The target is the protein component of ribonuclease P from the Patescibacteria group: MLVKSHRLVKQKDFEKVFKQGRPYYTKFLGAMILANQLDFNRFGIVISSKVSKKATERNKLKRRIKQAIRGLDKKLKSGLDLAIMARPCFINQEYKIVAGELERIFTKLKIFK

The starting design is an 80-residue minibinder: DMMDFVMEEVSKMSEEDRRKFMRKYEEYYEGDPNGITVYDVDDPDGPNDEPDFRLSPNSPGGIAILLFLALVDLLAELAQ

The predicted pose of the binder on its target:
């Protein structure tokens, strides 16, 4: 069982966001944000099985969140590490709703350029 | 650290709200006994959509995530 160095570094950085980051939340999701030392943003997505027992539903939500973040990232300030945590009411939402809620929390975080 | 932050917030709660918090934590823990799934947006996972890594719910990072999720669920509920 071999742990890739890339994965280990990501795990340490992800845990740091939870130790030092600032929390925000909405009806649909929670977020933790921490400045990094890079010239680009990094995003981690957490989807607990409490959100849905069905892996297919969680994977669908994950893909919609990833797609929405990729579309919004170009408009965000740089140098941020973000953890996005889905809450149960986010499951099975249309893409438009997923993208809108991410835009809304990023507005609350004041991280748009 | 996150654990200290959560425990401070919990200590301010009524006994009833602390019980709700602990139940929410237990629900998250029971939901992810084999690990909390984490996906990295910047790394394309390909067609199989497998997670980048899992955090043990008993690791410091896993505990912190579950505590935050439970706290957020409770705070969102109380804000209603």
């Amino acid at each position: 069982m071999l742990v890739k160095s890339h994965r280990l570094v990501k795990q340490k950085d992800f845990e740091k966001v939870f130790k030092q980051g600032r929390p925000y939340y909405t009806k649909f999701l929670g977020a933790m944000i921490l400045a990094n030392q890079l010239d680009f943003n990094r995003f981690g997505i957490v989807i607990s099985s409490k959100v849905s027992k069905k892996a297919t539903e969680r994977n669908k939500l994950k893909r919609r969140i990833k797609q929405a973040i990729r579309g919004l990232d170009k408009k965000l300030k740089s140098g941020l590490d973000l953890a996005i945590m889905a809450r149960p009411c986010f499951i099975n939402q249309e893409y438009k709703i997923v993208a809108g809620e991410l835009e809304r929390i990023f507005t609350k975080l004041k991280i748009f350029k | 650290d996150m654990m200290d932050f959560v425990m401070e917030e919990v200590s301010k709660m009524s006994e009833e709200d602390r019980r709700k918090f602990m139940r929410k934590y237990e629900e998250y823990y029971e939901g992810d006994p084999n690990g909390i799934t984490v996906y990295d947006v910047d790394d394309p996972d390909g067609p199989n959509d497998e997670p980048d890594f899992r955090l043990s719910p008993n690791s410091p990072g896993g505990i912190a995530i579950l505590l935050f999720l439970a706290l957020v669920d409770l705070l969102a509920e109380l804000a209603q």

At the site, the binder's first strand and following loop pair with the backbone of target Phe43 and Ile45. Its third helix lies against a hydrophobic face that includes target Phe14, Phe18, Tyr25 and Met85. Its second helix ends beside target Ser48, Ser49 and Lys50, while an acidic binder loop faces target Lys62, Arg63 and Lys66.

All structures and outcomes here come from comparing computed models, and none is measured.

## Mutant 1: positions 39 and 75

With tryptophan in place of Tyr39 and tyrosine in place of Leu75, predicted affinity stays about level with the start. The tryptophan keeps the strand's backbone bond to target Ile45, and its larger ring also reaches Ile47. On the third helix, the tyrosine loses most of leucine's contact with target Tyr25. These effects may cancel, and the start remains the working design.

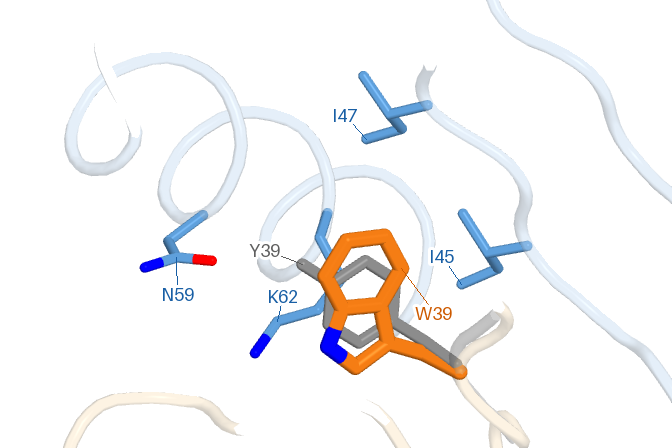
Tryptophan (orange) in place of Tyr39 (gray), with target Ile45, Ile47, Asn59 and Lys62 in blue. Throughout, dashed lines are the polar contacts of just the one model drawn; the text goes by what most predictions agree on, which may be fewer bonds.

## Mutant 2: positions 32 and 47

Binding with threonine in place of Asp32 and aspartate in place of Pro47 is predicted to be about the same, so neither loop mutation is kept. Threonine gives up the hydrogen bonds to target Ser48 and Ser49, while the new aspartate only grazes target Lys66. Those bonds may matter less than their appearance suggests.

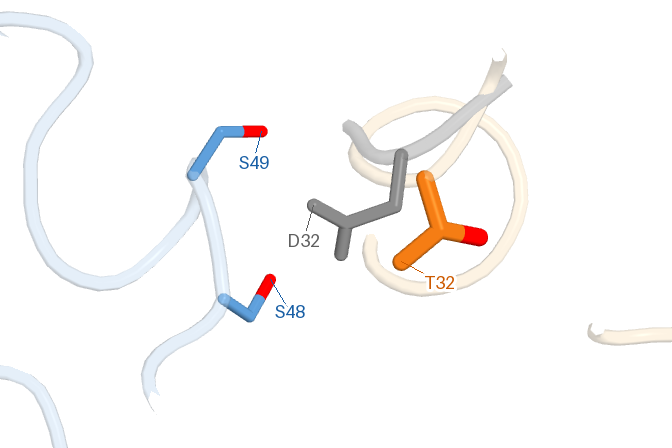
Threonine in place of Asp32, beside target Ser48 and Ser49.

## Mutant 3: positions 27 and 31

Tyrosine in place of Glu27 with methionine in place of Gly31 deserves a look, because the pair severely impairs predicted binding. In the working design, these second-helix positions supply a salt bridge to target Lys50 and a backbone hydrogen bond to Ser49. The mutant cannot be placed reliably on the target, so lost charge pairing and crowding are only guesses at the cause.

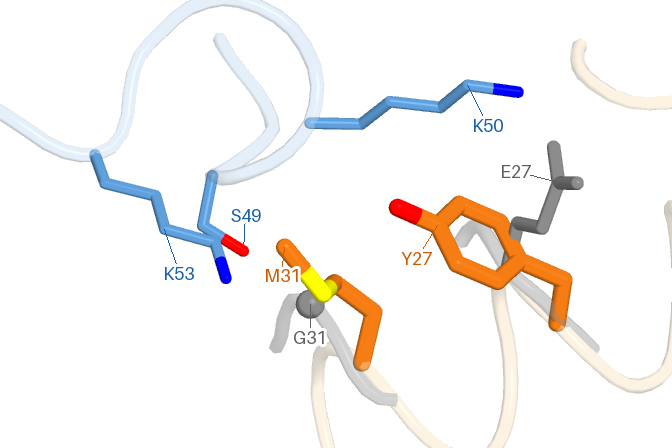
Methionine in place of Gly31 and tyrosine in place of Glu27, with target Ser49, Lys50 and Lys53.

## Mutant 4: positions 28 and 49

The mutant with serine in place of Tyr28 and glutamine in place of Asp49 is predicted to perform worse than the working design. Serine hydrogen-bonds to target Lys50, but the ring's packing against Ser48 and Lys50 goes, as does the salt bridge from binder Glu27. Neutral glutamine still touches target Lys62 but cannot keep the salt bridges to Lys62 and Arg63. Either loss could be responsible.

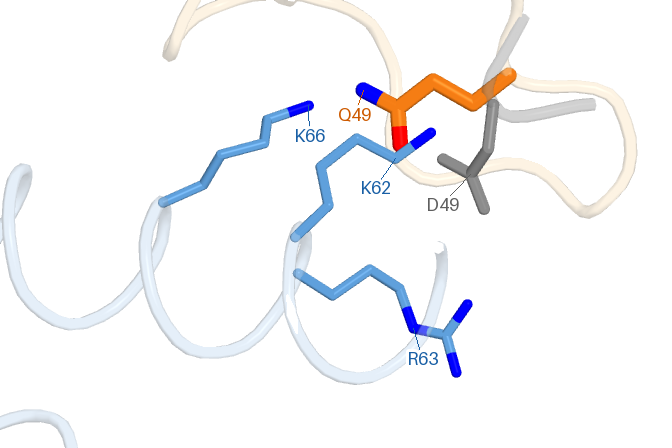
Glutamine in place of Asp49, near target Lys62, Arg63 and Lys66.

## Mutant 5: positions 42 and 61

Asparagine in place of Asp42 and leucine in place of Gly61 give a gain in computed affinity. Loop position 42, previously without a stable partner, now hydrogen-bonds to the backbone of target His6. On the third helix, glycine only brushed target Glu15, whereas leucine rests against Phe14 and Phe18, plausibly burying more of the hydrophobic face. Both mutations enter the working design.

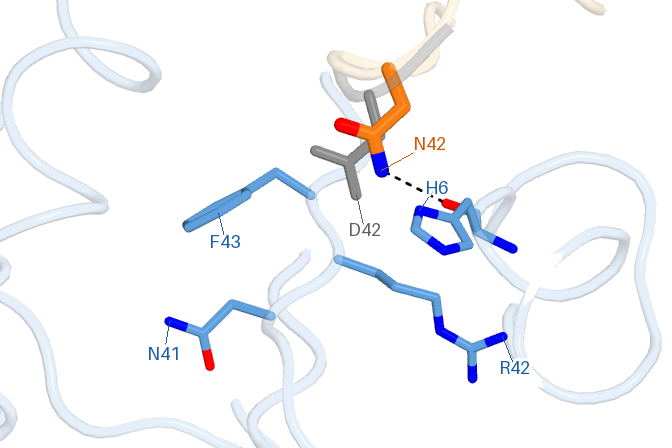
Asparagine in place of Asp42, with target His6, Asn41, Arg42 and Phe43.

## Mutant 6: positions 5 and 28

With aspartate in place of Phe5 and phenylalanine in place of Tyr28, the design is predicted to be a far worse binder. Phe5, on the binder's first helix, lay against target Pro23, and aspartate finds no lasting contact there. Phenylalanine at 28 keeps target Lys50 but loses Ser48. A charge beside a nonpolar patch is a likely cost, though the missing hydroxyl may also count.

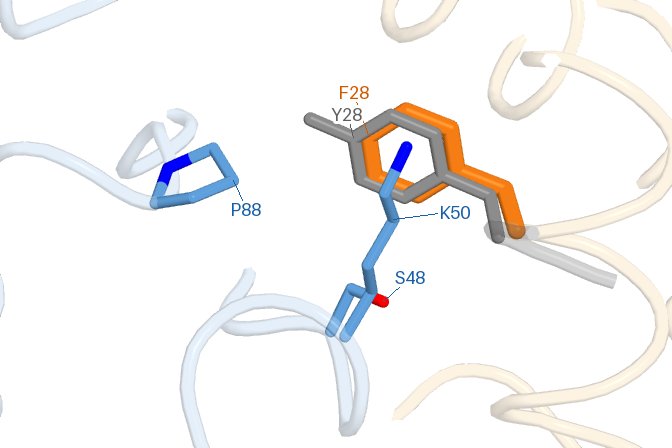
Phenylalanine in place of Tyr28, with target Ser48, Lys50 and Pro88.

## Mutant 7: positions 31 and 76

With alanine in place of Gly31 and valine in place of Ala76, predicted affinity increases over the working design. Alanine trades a backbone hydrogen bond to target Ser49 for packing against Ser49 and Lys50. Position 76 only skimmed target Arg87, but valine meets Tyr25, Lys27 and Arg87. These small nonpolar additions seem to fill spare room along the helices, and both are carried forward.

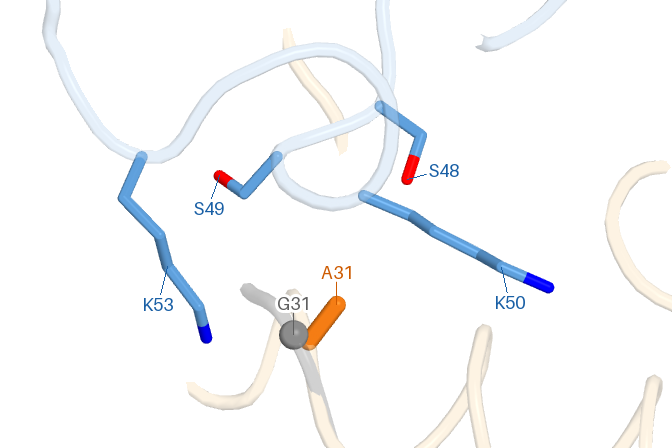
Alanine in place of Gly31, with target Ser48, Ser49, Lys50 and Lys53.

## Mutant 8: positions 39 and 61

Modelled binding with aspartate in place of Tyr39 and methionine in place of Leu61 is weaker. Aspartate preserves the strand pairing and forms a salt bridge with target Lys62, but loses the ring's contact with Ile47. Methionine keeps leucine's contacts with target Glu15 and Phe18 and adds Lys19. The new charge pair may be a poor trade for aromatic packing, although methionine cannot be cleared.

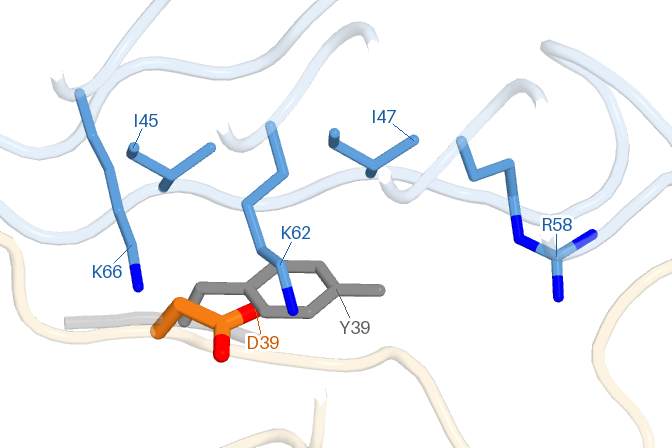
Aspartate in place of Tyr39, with target Ile45, Ile47 and Lys62.

## Mutant 9: positions 2 and 40

Arginine in place of Met2 with alanine in place of Asp40 merits attention, because it impairs predicted binding. On the first helix, arginine loses methionine's hold on target Phe18 and Met32. On the first strand, Asp40 lay against target Arg7 and Val9 and hydrogen-bonded to the backbone of Leu8 and Val9, whereas alanine merely grazes target Phe43. Each mutation appears to remove an anchor.

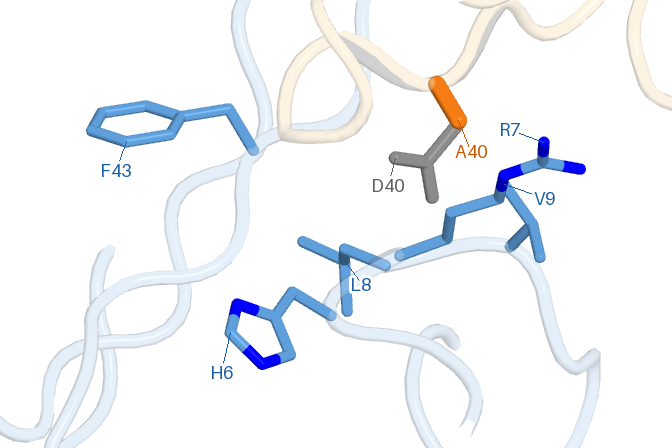
Alanine in place of Asp40, with target Arg7, Leu8, Val9 and Phe43.

## Mutant 10: positions 31 and 61

The mutant with glutamine in place of Ala31 and glutamate in place of Leu61 fares worse than the working design in the prediction. Glutamine touches target Ser49 and Lys50, as alanine did. Glutamate gains a salt bridge to target Lys19, but leaves Phe18 and sits close to Glu15. Repulsion between the acids and lost hydrophobic contact probably outweigh that bridge.

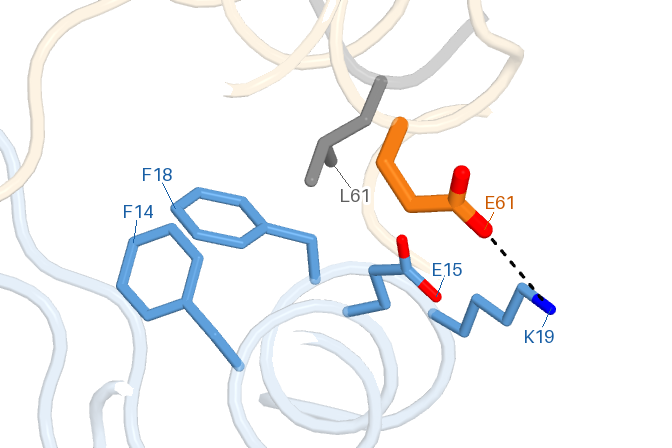
Glutamate in place of Leu61, with target Phe14, Glu15, Phe18 and Lys19.

## Mutant 11: positions 42 and 65

Serine in place of Asn42 and phenylalanine in place of Ile65 bring a large loss in computed affinity. Serine bonds to the backbone of target Phe43 instead of His6, and nearby binder Asp40 loses its bond to target Leu8. On the third helix, phenylalanine meets target Val46 and Met85, where isoleucine met Phe18. The rearranged loop or the bulkier ring could be unsettling the fit.

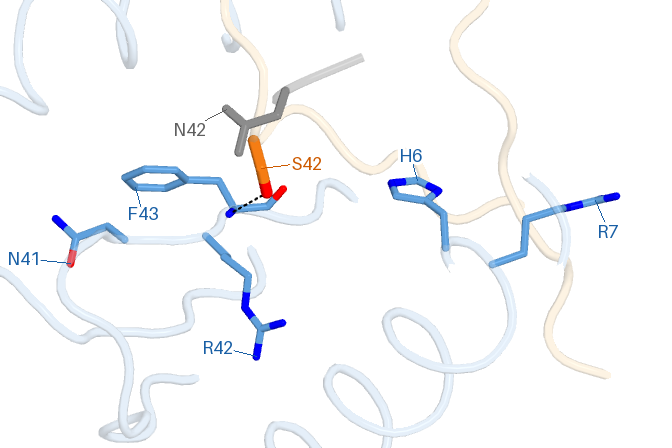
Serine in place of Asn42, with target His6, Arg42 and Phe43.

## Mutant 12: positions 32 and 36

Alanine in place of Asp32 and arginine in place of Ile36 are expected to make a much poorer binder. Alanine loses the hydrogen bonds to target Ser48 and Ser49. Arginine replaces a lightly engaged strand residue with a positive charge near target Arg58, and the backbone pairing of binder Thr37 with target Ile47 disappears. Since threonine at 32 was tolerated without those serine bonds, arginine is the likelier cause.

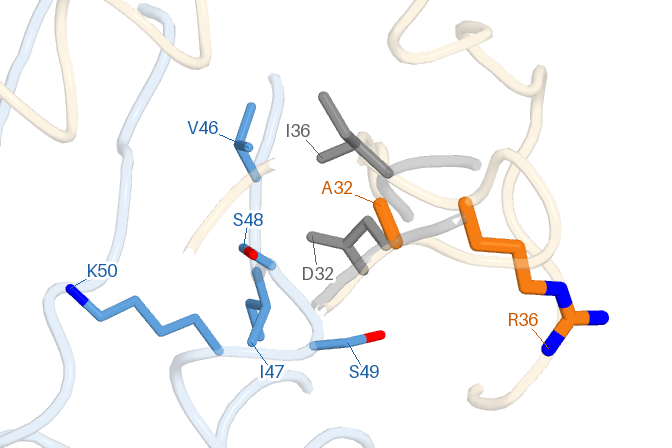
Alanine in place of Asp32 and arginine in place of Ile36, along target Val46 through Lys50.

## Mutant 13: positions 37 and 43

With proline in place of Thr37 and serine in place of Asp43, predicted affinity rises. Proline keeps the backbone pairing with target Ile47, though threonine's side-chain bond goes. Serine gives up a salt bridge to target Arg7, while its backbone bonds to target Lys66 as well as Arg70. The contacts do not clearly explain the gain; proline may stiffen the strand in a useful shape. Both mutations join the working design.

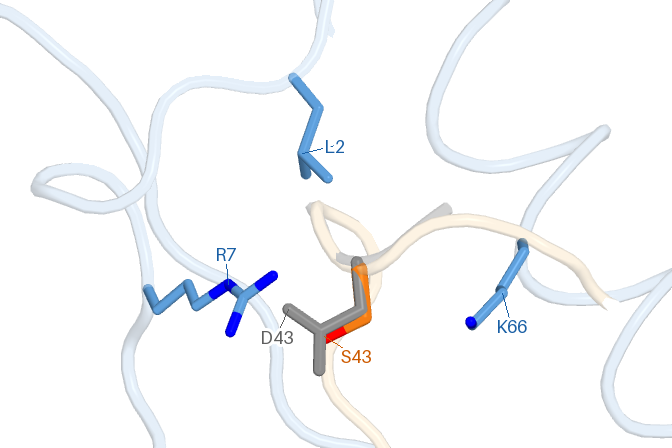
Serine in place of Asp43, with target Leu2, Arg7 and Lys66.

## Mutant 14: positions 1 and 49

Binding with serine in place of Asp1 and glycine in place of Asp49 is predicted to be stronger. The terminal serine settles against target Lys19, which aspartate only brushed. Binder Asp49 by now has no salt bridges and rests only on target Asn59, so glycine sacrifices little. Its flexibility may help binder Asp45 reach target Lys62, albeit at the expense of a bridge to Arg70. Both mutations are kept.

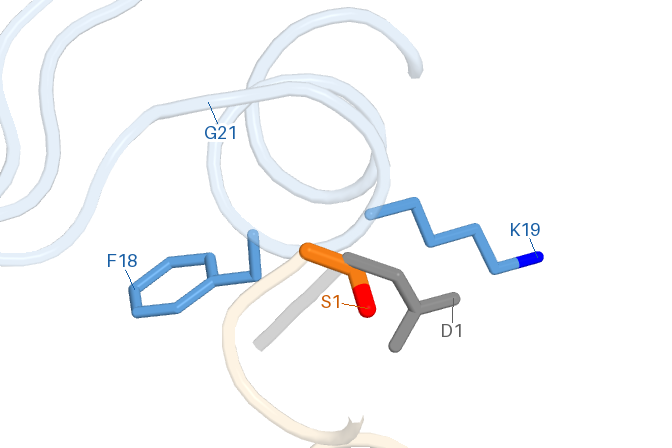
Serine in place of Asp1, with target Phe18, Lys19 and Gly21.

## Mutant 15: positions 40 and 42

Leucine in place of Asp40 with glutamine in place of Asn42 is instructive, because it weakens modelled binding. Leucine's side chain cannot reproduce the hydrogen bonds to the backbone of target Leu8 and Val9, and the longer glutamine loses the bond to target His6. This stretch of target backbone seems to need polar partners of a particular reach.

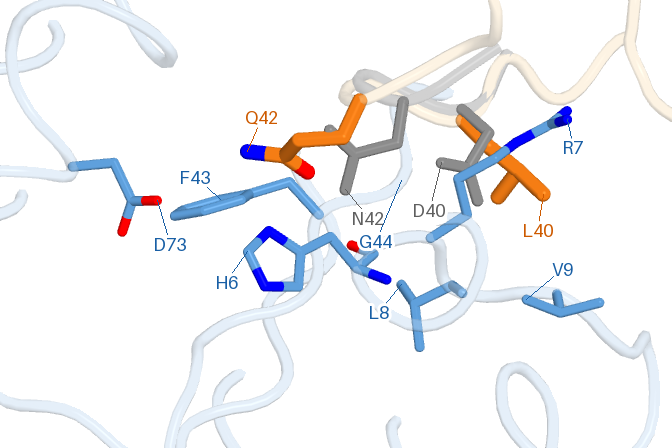
Leucine in place of Asp40 and glutamine in place of Asn42, with target His6 through Val9 and Phe43.

## Mutant 16: positions 36 and 61

The mutant with methionine in place of Ile36 and aspartate in place of Leu61 is predicted to do worse than the working design. Methionine makes fuller contact than isoleucine, lying against target Val46 and Ser48. Aspartate, however, abandons target Phe14 and Phe18 and puts its charge near Glu15. The resemblance to glutamate at 61 suggests that acids suit this position poorly.

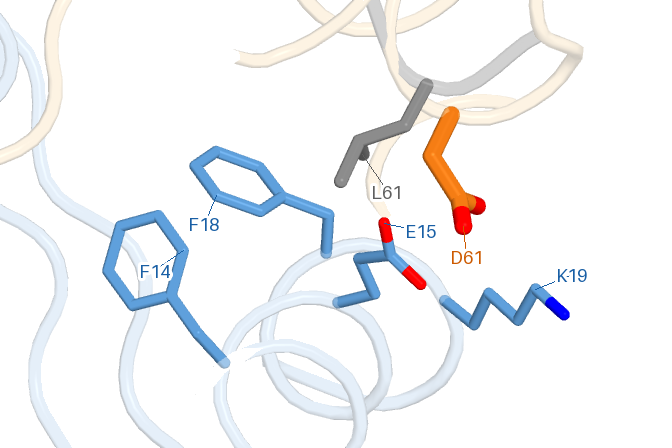
Aspartate in place of Leu61, with target Phe14, Glu15, Phe18 and Lys19.

## What the target wants

The best design is mutant 14, predicted to bind far better than the start, with a confidently modelled interface: SMMDFVMEEVSKMSEEDRRKFMRKYEEYYEADPNGIPVYDVNSPDGPNGEPDFRLSPNSPLGIAILLFLALVDLLVELAQ

It carries Ser1, Ala31, Pro37, Asn42, Ser43, Gly49, Leu61 and Val76. These arrived in pairs, so none can be credited alone.

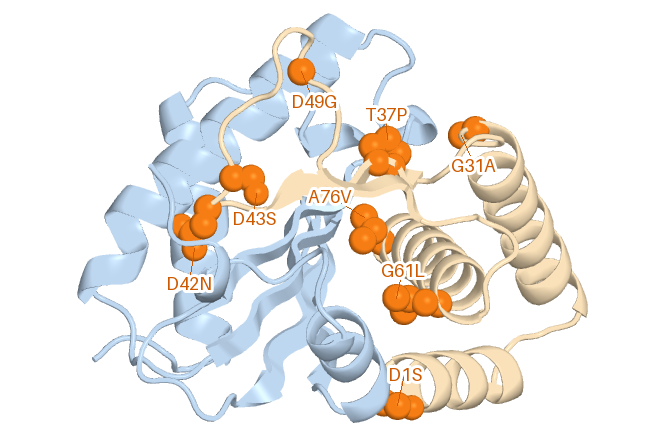
The final complex, with the target pale blue, the binder pale orange and side chains that differ from the start as orange spheres.

The predictions favor a binder whose Pro37, Tyr39 and Val41 pair with the backbone of target Ile47, Ile45 and Phe43, with an aromatic ring at 39. Alongside, they favor short polar side chains, binder Asp40 and Asn42, to meet the backbone of target His6, Leu8 and Val9.

The target's hydrophobic face appears best served by nonpolar partners: binder Met2, Leu61 and Ile65 around target Phe18, binder Phe5 and Phe68 on target Pro23, and binder Val72, Leu75 and Val76 on target Tyr25. Near target Lys50, the preferred binder has an acid at 27, tyrosine at 28 and a small alanine at 31. Binder Asp45 and Asp73 supply further salt bridges, though acids at 43 and 49 seem dispensable.

The predictions argue against charges at binder positions 2 and 5, acids at 61 beside target Glu15, arginine at 36 near target Arg58, and extra bulk at 31 or 65. They favor keeping hydrophobic packing and hydrogen bonds to the target's backbone over trading them for another salt bridge.